The target was a bacterial protein N-acetyltransferase of the RimJ/RimL family, with the sequence: MAGWQPHTSIENSREIIKTVFSAPETYPVVLKETDEVVGSVGITTAKSEVHSAKIADNECEIGYWIGKPYWGQGLIPEAVTELLRHAFKNLKMTAVWCGYFDGNGKSRRVQEKCGFTYSHTEYNKPVPLLNDFRTEHFTKLTFEEWKKQY

The starting design was a 67-residue helical minibinder: MVNLHKVAKESKNQEEAVRIAYEKAKEEMKNMSPEEKKKYKRKVLAQLATLPIQELAIRIHEALREL

Here is the predicted structure of the unmutated complex.
């Protein structure tokens, strides 16, 4: 409770992100009161070797994480919403992709809240760090859809 | 700066990835001032956004908070 505020302001995250990130297009989510990193959000493009979706040259993929104590507070949806504006307005992307492993209802809900819609599923993807295979669902938000919602 | 994507790619499992990330970050920060450590941690933690597994990102974040 103390040290928590309604963290609906994306400006706090963006101000800190621009001063501390060394990698292009990744941003910490920082609690203003504690100055603590509680999550981060980022964009990968077709030029990157690090993306899960099959994306075209003028498309990108968004990734994110958030610490468990901060789940359910709207922090990631707000940060992703601002990152979408950046992707569409500044980077001139025509679509943005996201994904989530099957069973990850929290990530699915984040994507739904931000306006992404289901596109397709990839089955039996090897995940070496889990010594297992996972099904991954992909969602997409086009520039035309974004304009209607934002 | 520790490269968390390389750590994740080269590790056999999550436990090893977390351990290597922690050990490399600790070594790099050992002579840093508190302010330098804060800046370093923010740069390292930013990498977590694009890791393939959110659970790994959370575990690395928890481990690095101790430094």

The site centred on the target's strands, around V37, S40, V41, Y64 and W65, which met helices 3 and 4 of the binder. A second target patch, formed by V127, L129 and L130, received the loop between those helices and the start of helix 2. The target's acidic D35 and E36 paired with basic binder side chains.

All structures and outcomes described here were computed, and no affinity was measured. Each step made one or more replacements in the best design so far, termed the reference, and was compared with it.

## Step 1: R42L

Swapping in R42L left the binder a weaker predicted partner for the target. In helix 3, the arginine had rested against the target's V30 and held D35 through a salt bridge and a hydrogen bond to its backbone. Leucine, whose side chain can form neither, met the target's P28 instead. This nonpolar contact apparently did not make up for the polar ones, and R42 was retained.

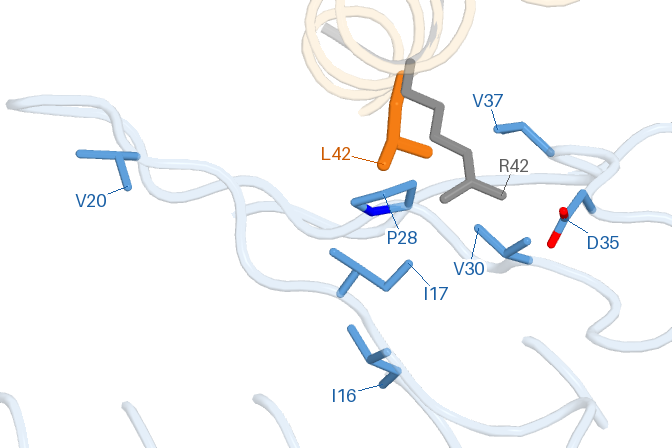
R42L near the target's P28, V30 and D35, with the old side chain in gray, the new one in orange and target residues in blue. Here and below, any dashes link polar atoms that lie close in one sampled model; the text follows the consensus of the predictions, so the two can differ.

## Step 2: H5Q

Here H5Q raised predicted binding, and the variant became the reference. Both histidine and glutamine lay against the target's loop residue V50, so the local contact did not explain the gain. Further along helix 1, the binder's K9 acquired a salt bridge with the target's E49, which may have contributed.

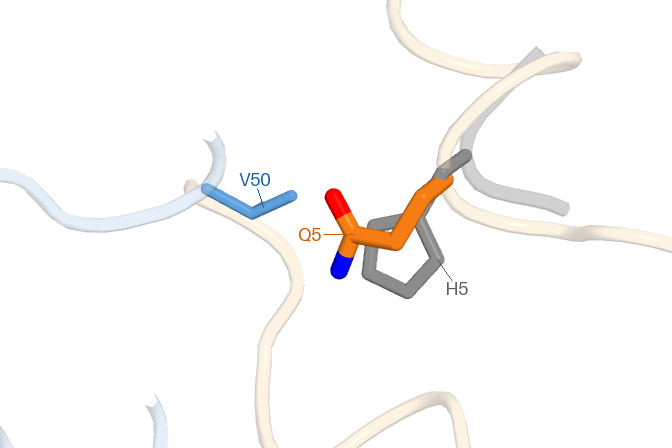
H5Q beside the target's V50.

## Step 3: I53L

Against the target, the I53L form was predicted to perform on a par with the reference. Leucine preserved this loop position's hydrophobic contacts with the target's V127, L129 and L130 and also reached F101, while the binder's A46 lost touch with the target's P28. The patch seemed to accept either isomer, and the reference was unchanged.

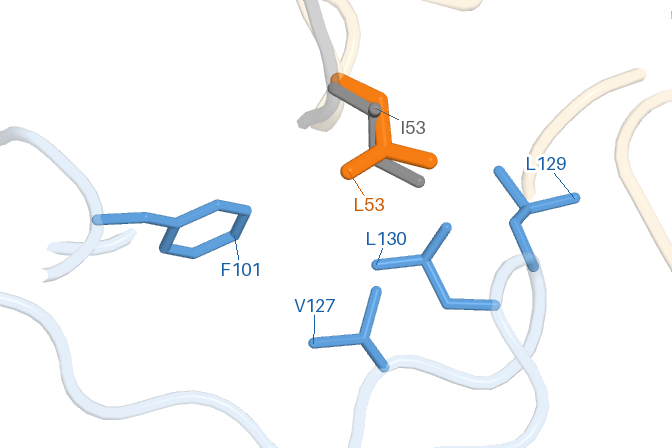
I53L among the target's F101, V127, L129 and L130.

## Step 4: N13R+H61W

Introducing N13R+H61W brought an improvement in predicted binding, and both replacements were carried forward. The loop asparagine had only grazed the target's L129, whereas arginine lay along S9, L129, L130 and N131 and hydrogen-bonded to S9 and the P128 backbone.

In helix 4, tryptophan kept the histidine's hydrogen bond to the target's V37 backbone and its contact with W65, and extended to V38, G67 and Y70. An indole offers a ring NH, as histidine does, on a broader nonpolar face. The binder's I58 also met the target's I66. Either replacement could have driven the gain.

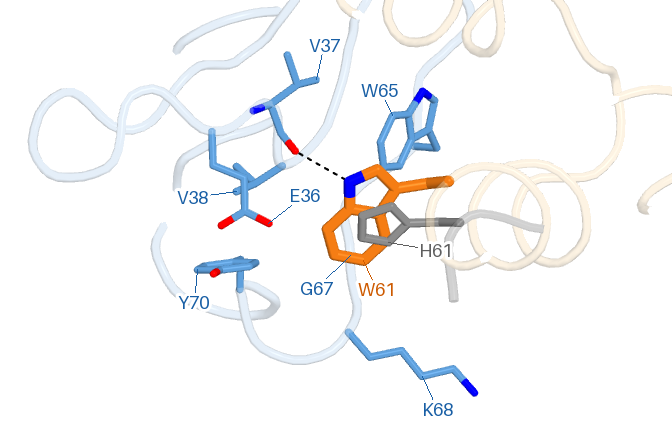
H61W with the target's V37, V38, W65, G67 and Y70.

## Step 5: A17I+Q54L+E55D

Swapping in A17I+Q54L+E55D made the binder a far weaker partner in the prediction, and the set was discarded. In helix 4, Q54 had hydrogen-bonded to the target's N104 and the backbone of Y64; leucine exchanged these bonds for nonpolar contact with W65 and W71. The new isoleucine in helix 2 settled against the target's S13, I17 and L129, and the aspartate only brushed the target's K68. Loss of the glutamine's bonds was a plausible cause, although it was not tested alone.

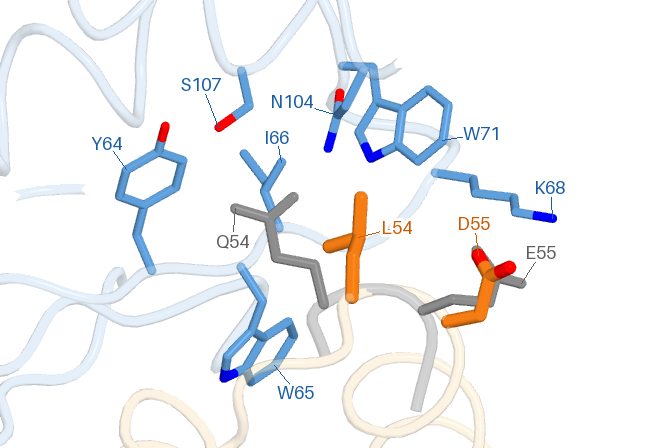
Q54L+E55D near the target's Y64, W65, K68, W71 and N104.

## Step 6: L4M+R13N+I53L

Here L4M+R13N+I53L increased predicted binding, giving a new reference. Position 4 in helix 1 made no lasting target contact with either side chain, and restoring N13 gave up the arginine's network. L53 again added the target's F101 to its contacts, and the binder's T50 gained the target's G42.

Since I53L alone had been neutral, the gain could not be assigned to any one replacement. The arginine was evidently dispensable, which pointed indirectly to W61 as the useful part of step 4.

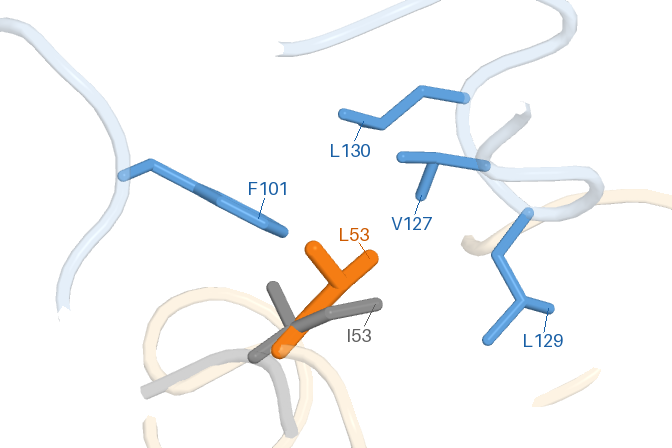
I53L against the target's F101, V127, L129 and L130.

## Step 7: A49L+T50N

The A49L+T50N form was predicted to perform far worse against the target than the reference, which was kept. In helix 3, A49 had nestled against the target's S40 and V41, its backbone hydrogen-bonded to S40 and to the Y64 backbone. Leucine touched more of the surrounding strands but lost both bonds, while asparagine left the threonine's place on the target's G42 and T44 for V50. The binder's L45 also lost its backbone bond to the target's S40, suggesting that the helix sat less closely.

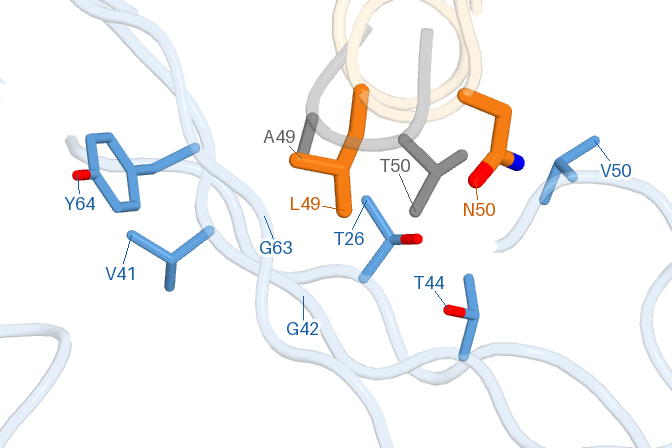
A49L+T50N near the target's T26, V41, G42, T44, V50 and Y64.

## Step 8: L48K+R65V

Introducing L48K+R65V produced a steep decline in predicted binding, and the pair was dropped. The binder's L48, in helix 3, had leaned on the target's W65, and its R65, in helix 4, had formed a salt bridge with the target's E36. The variant could not be placed reliably, so its contacts were unknown. Adding charge at a hydrophobic contact and removing it from an ion pair could each have been costly.

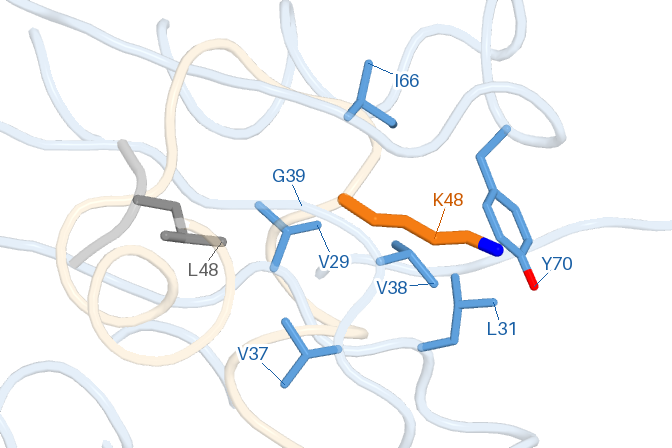
L48K, with the variant overlaid on the earlier design's pose, near the target's V29, L31, V37, V38, I66 and Y70.

## Step 9: Q5Y+A49Q+W61L

Swapping in Q5Y+A49Q+W61L gave a much weaker predicted binder, which was not retained. Its position on the target was too uncertain for contacts to be read. The replacements altered the residue facing the target's V50, enlarged the alanine beside S40 and V41, and removed the indole that had bonded to the V37 backbone. Their separate effects could not be resolved.

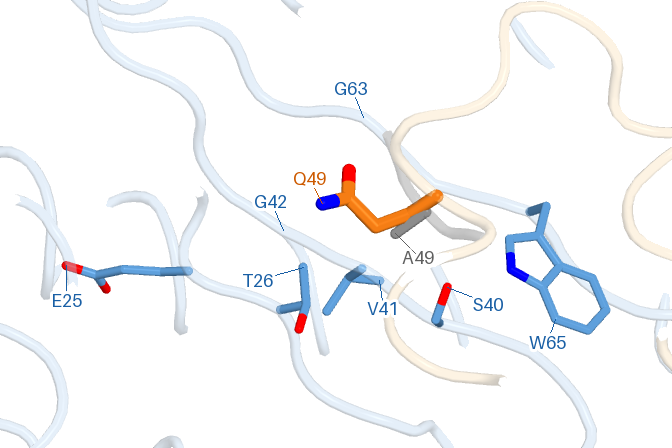
A49Q near the target's T26, S40, V41, G42 and W65.

## Step 10: A49H

Here A49H lowered predicted binding, and alanine stayed. Histidine hydrogen-bonded to the target's T26 and kept the backbone bond to S40, but the bond to Y64 disappeared. The binder's L45 lost its bond to the target's S40, and A46 came away from the target's T26 and Y27. The ring's new polar contact apparently did not compensate for disturbing the fit of helix 3.

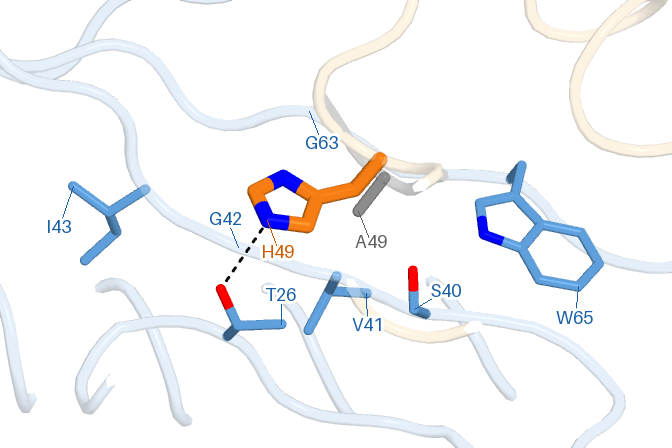
A49H among the target's T26, S40, V41 and G42.

## Step 11: S11A+A49L

Against the target, the S11A+A49L form fared far worse than the reference in the prediction and was set aside. Loop position 11 only skimmed the target's L129, whether serine or alanine. Leucine at 49 again spread across the target's strands without the backbone bonds to S40 and Y64, making it the likelier cause. The binder's Q5 and Q14 also lost their respective packing against the target's V50 and L129.

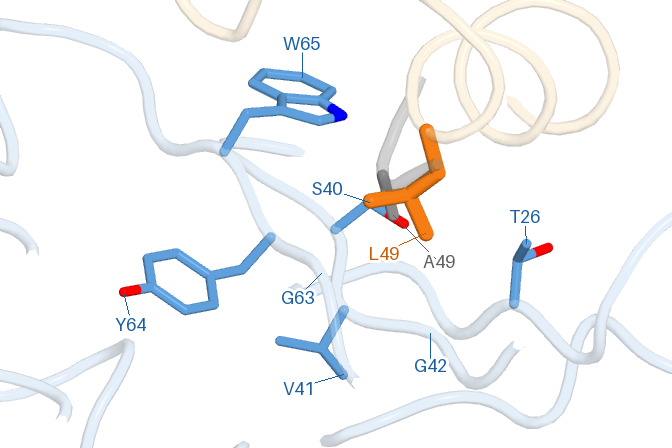
A49L with the target's T26, S40, V41, G63, Y64 and W65.

## Step 12: A49L

Introducing A49L alone caused a large fall in predicted binding, so the reference stood. Leucine contacted the target's T26, V41, G42, G63, Y64 and W65, yet the backbone bonds from binder positions 45 and 49 were lost. This replacement was therefore sufficient for a decline as severe as those of steps 7 and 11. Its branched side chain probably held the helix too far from the strands for main-chain hydrogen bonding.

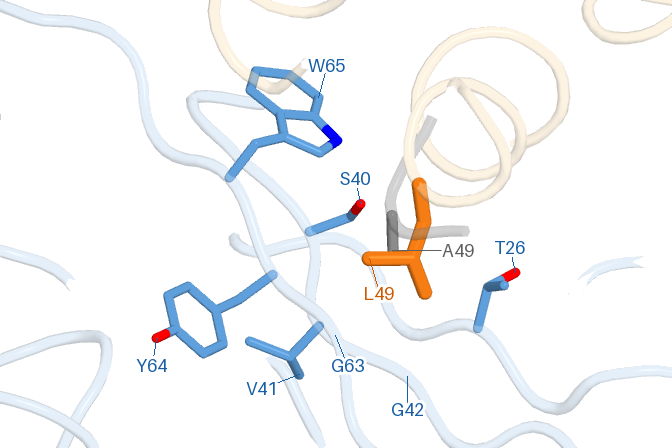
A49L among the target's T26, V41, G42, G63, Y64 and W65.

## Step 13: A57V

Swapping in A57V left the binder far weaker in predicted binding, and it was not adopted. Both residues touched the target's W65, but with valine the binder's Q54 lost its hydrogen bond to the target's N104, and the binder's I58 parted from the target's I66. A β-branched side chain is bulkier than alanine and less suited to a helix, and may have shifted helix 4 enough to disturb its neighbours.

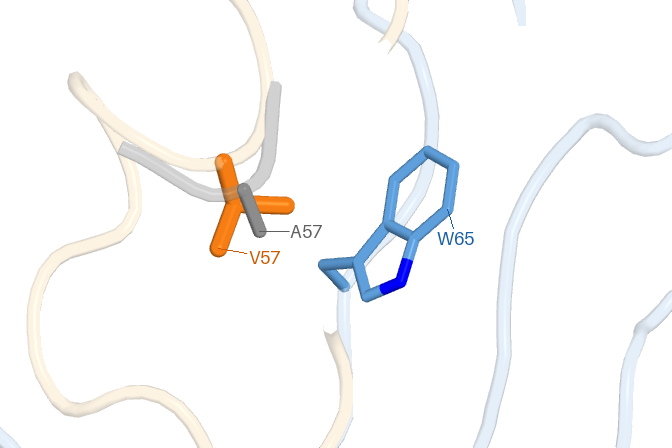
A57V against the target's W65.

## Step 14: A49S+W61Q

Here A49S+W61Q sharply reduced predicted binding, and neither replacement was kept. Serine preserved the alanine's backbone bonds and added hydrogen bonds to the target's V41 and G42 backbone, although the binder's T50 lost contact with G42. Glutamine retained the tryptophan's bond to the target's V37 and its contact with W65, but no longer covered V38, G67, P69 or Y70. The loss of aromatic surface offered one explanation, but a cost of burying the serine hydroxyl could not be excluded.

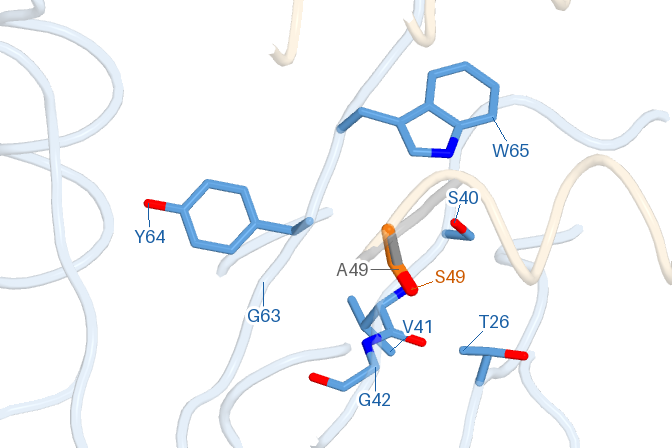
A49S beside the target's S40, V41, G42 and Y64.

## Step 15: Q14M

The Q14M form was predicted to bind the target about as well as the reference, which remained in place. At the start of helix 2, methionine lost the glutamine's packing against the target's L129 and L130 but kept the main-chain hydrogen bond with L129. That bond needs no particular side chain, which may explain the tolerance.

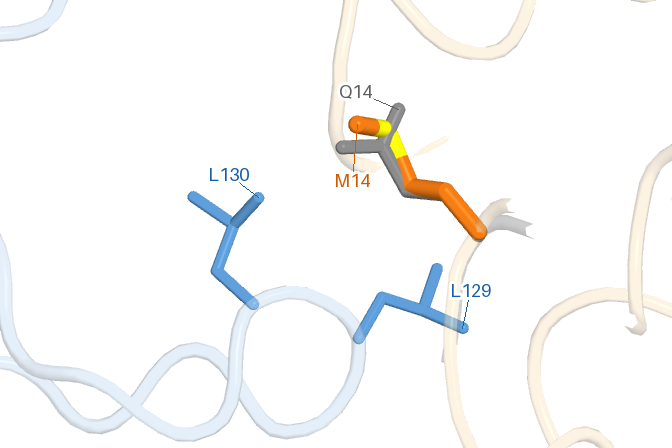
Q14M beside the target's L129 and L130.

## Step 16: N13S+A49T+A57I

Introducing N13S+A49T+A57I led to a pronounced decline in predicted binding, and the variant was discarded. Serine, like asparagine, scarcely reached the target's L129. Threonine hydrogen-bonded to the target's S40 and W65 but lost the backbone bond with Y64, while isoleucine stayed against W65. Both alanines had become β-branched residues, so crowding at either position was plausible, in line with steps 12 and 13.

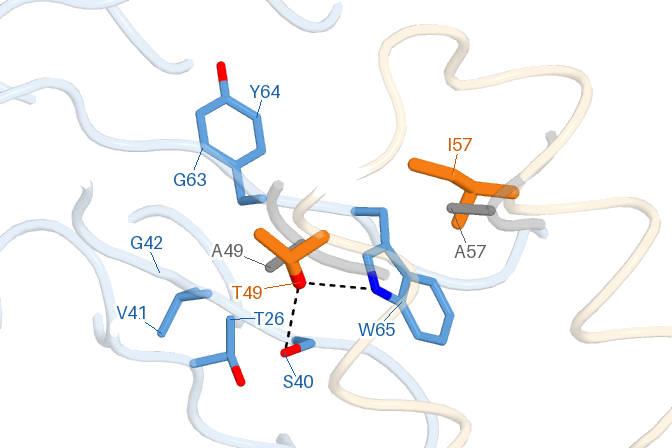
A49T+A57I near the target's S40, V41, G63, Y64 and W65.

## Step 17: K12M+A46P

Swapping in K12M+A46P gave an equally good predicted binder, and the reference was not replaced. Loop position 12 remained at the fringe of the target's P128 and L129. Proline, although usually disruptive within a helix, reproduced the alanine's contacts with the target's T26, Y27 and P28 and its backbone bond to S40. The binder's K9 gained a salt bridge with the target's E49, while the binder's L45 lost its bond to S40. Losing that bond was thus not always accompanied by a decline.

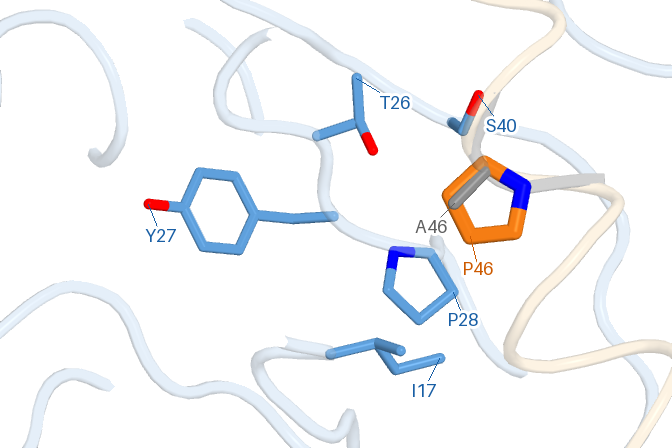
A46P against the target's T26, Y27, P28 and S40.

## Step 18: L48Y

Here L48Y lowered predicted binding substantially, and leucine was retained. Tyrosine still lay against the target's W65, which the binder's L45 now touched as well, so the contacts did not account for the decline. The larger, more rigid ring and its hydroxyl may simply have fitted this space poorly.

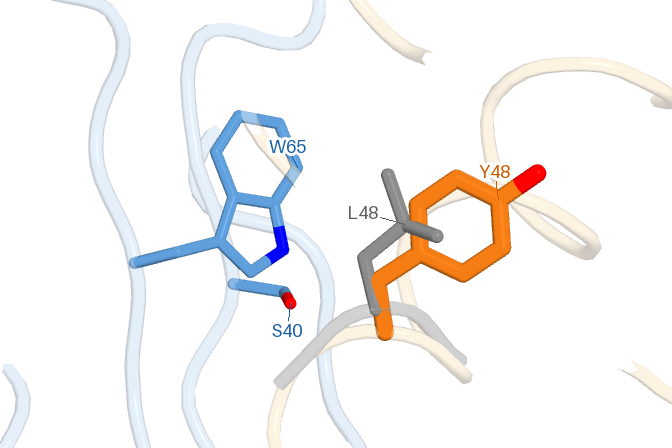
L48Y near the target's S40 and W65.

## Step 19: N13T+A49L

Against the target, the N13T+A49L form was predicted to perform far below the reference and was not kept. Threonine remained marginal to the target's L129, while leucine once more traded the backbone bonds to S40 and Y64 for wider side-chain contact. A new contact between the binder's P52 and the target's P128 did not offset the loss, which matched that of A49L alone.

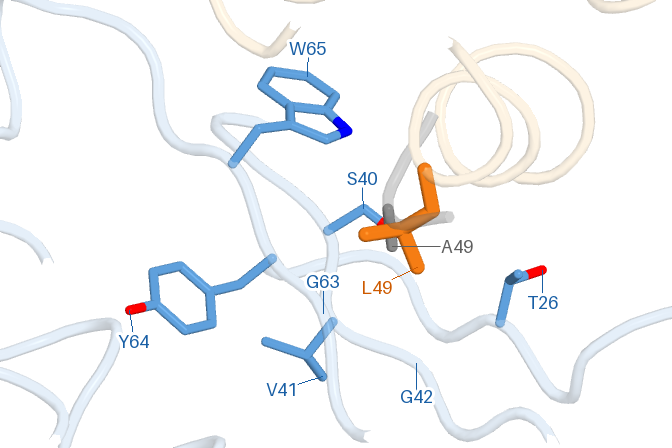
A49L with the target's T26, S40, V41, G42, G63, Y64 and W65.

## The resulting design

The best design overall was the reference from step 6, which differed from the start by L4M+H5Q+I53L+H61W. It had a confidently modelled interface and was predicted to bind far better than the starting design.

Its sequence was: MVNMQKVAKESKNQEEAVRIAYEKAKEEMKNMSPEEKKKYKRKVLAQLATLPLQELAIRIWEALREL

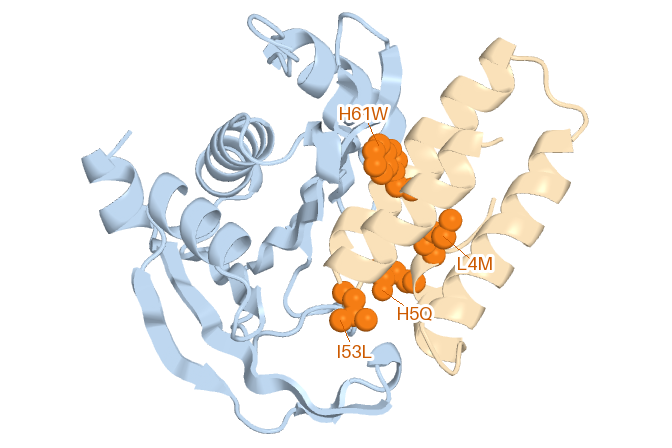
The whole final complex, with the target in pale blue, the binder in pale orange and the side chains that differ from the start as orange spheres.

## What the target asks of a binder

The predictions favored a close fit of helices 3 and 4 against the target's strands. This meant alanine at binder position 49, whose backbone bonded to the target's S40 and Y64, and alanine at 57 and leucine at 48, both against the target's W65.

Around this core, they favored arginine at binder position 42 for the target's D35, glutamine at 5 beside V50, and leucine or isoleucine at 53 for the L129 patch. Support was less direct for tryptophan at 61, spanning the target's V37 to Y70 surface, and for T50, the hydrogen-bonding Q54 and the salt-bridging R65 of the binder, since these were changed only in combination. Binder positions 12, 14 and 46 tolerated the replacements tried.

The changes to avoid, on these predictions, were larger side chains at 49 or 57, tyrosine at 48, and the exchange of well-placed hydrogen bonds or salt bridges for nonpolar contact. Touching more of the target did not in itself improve predicted binding.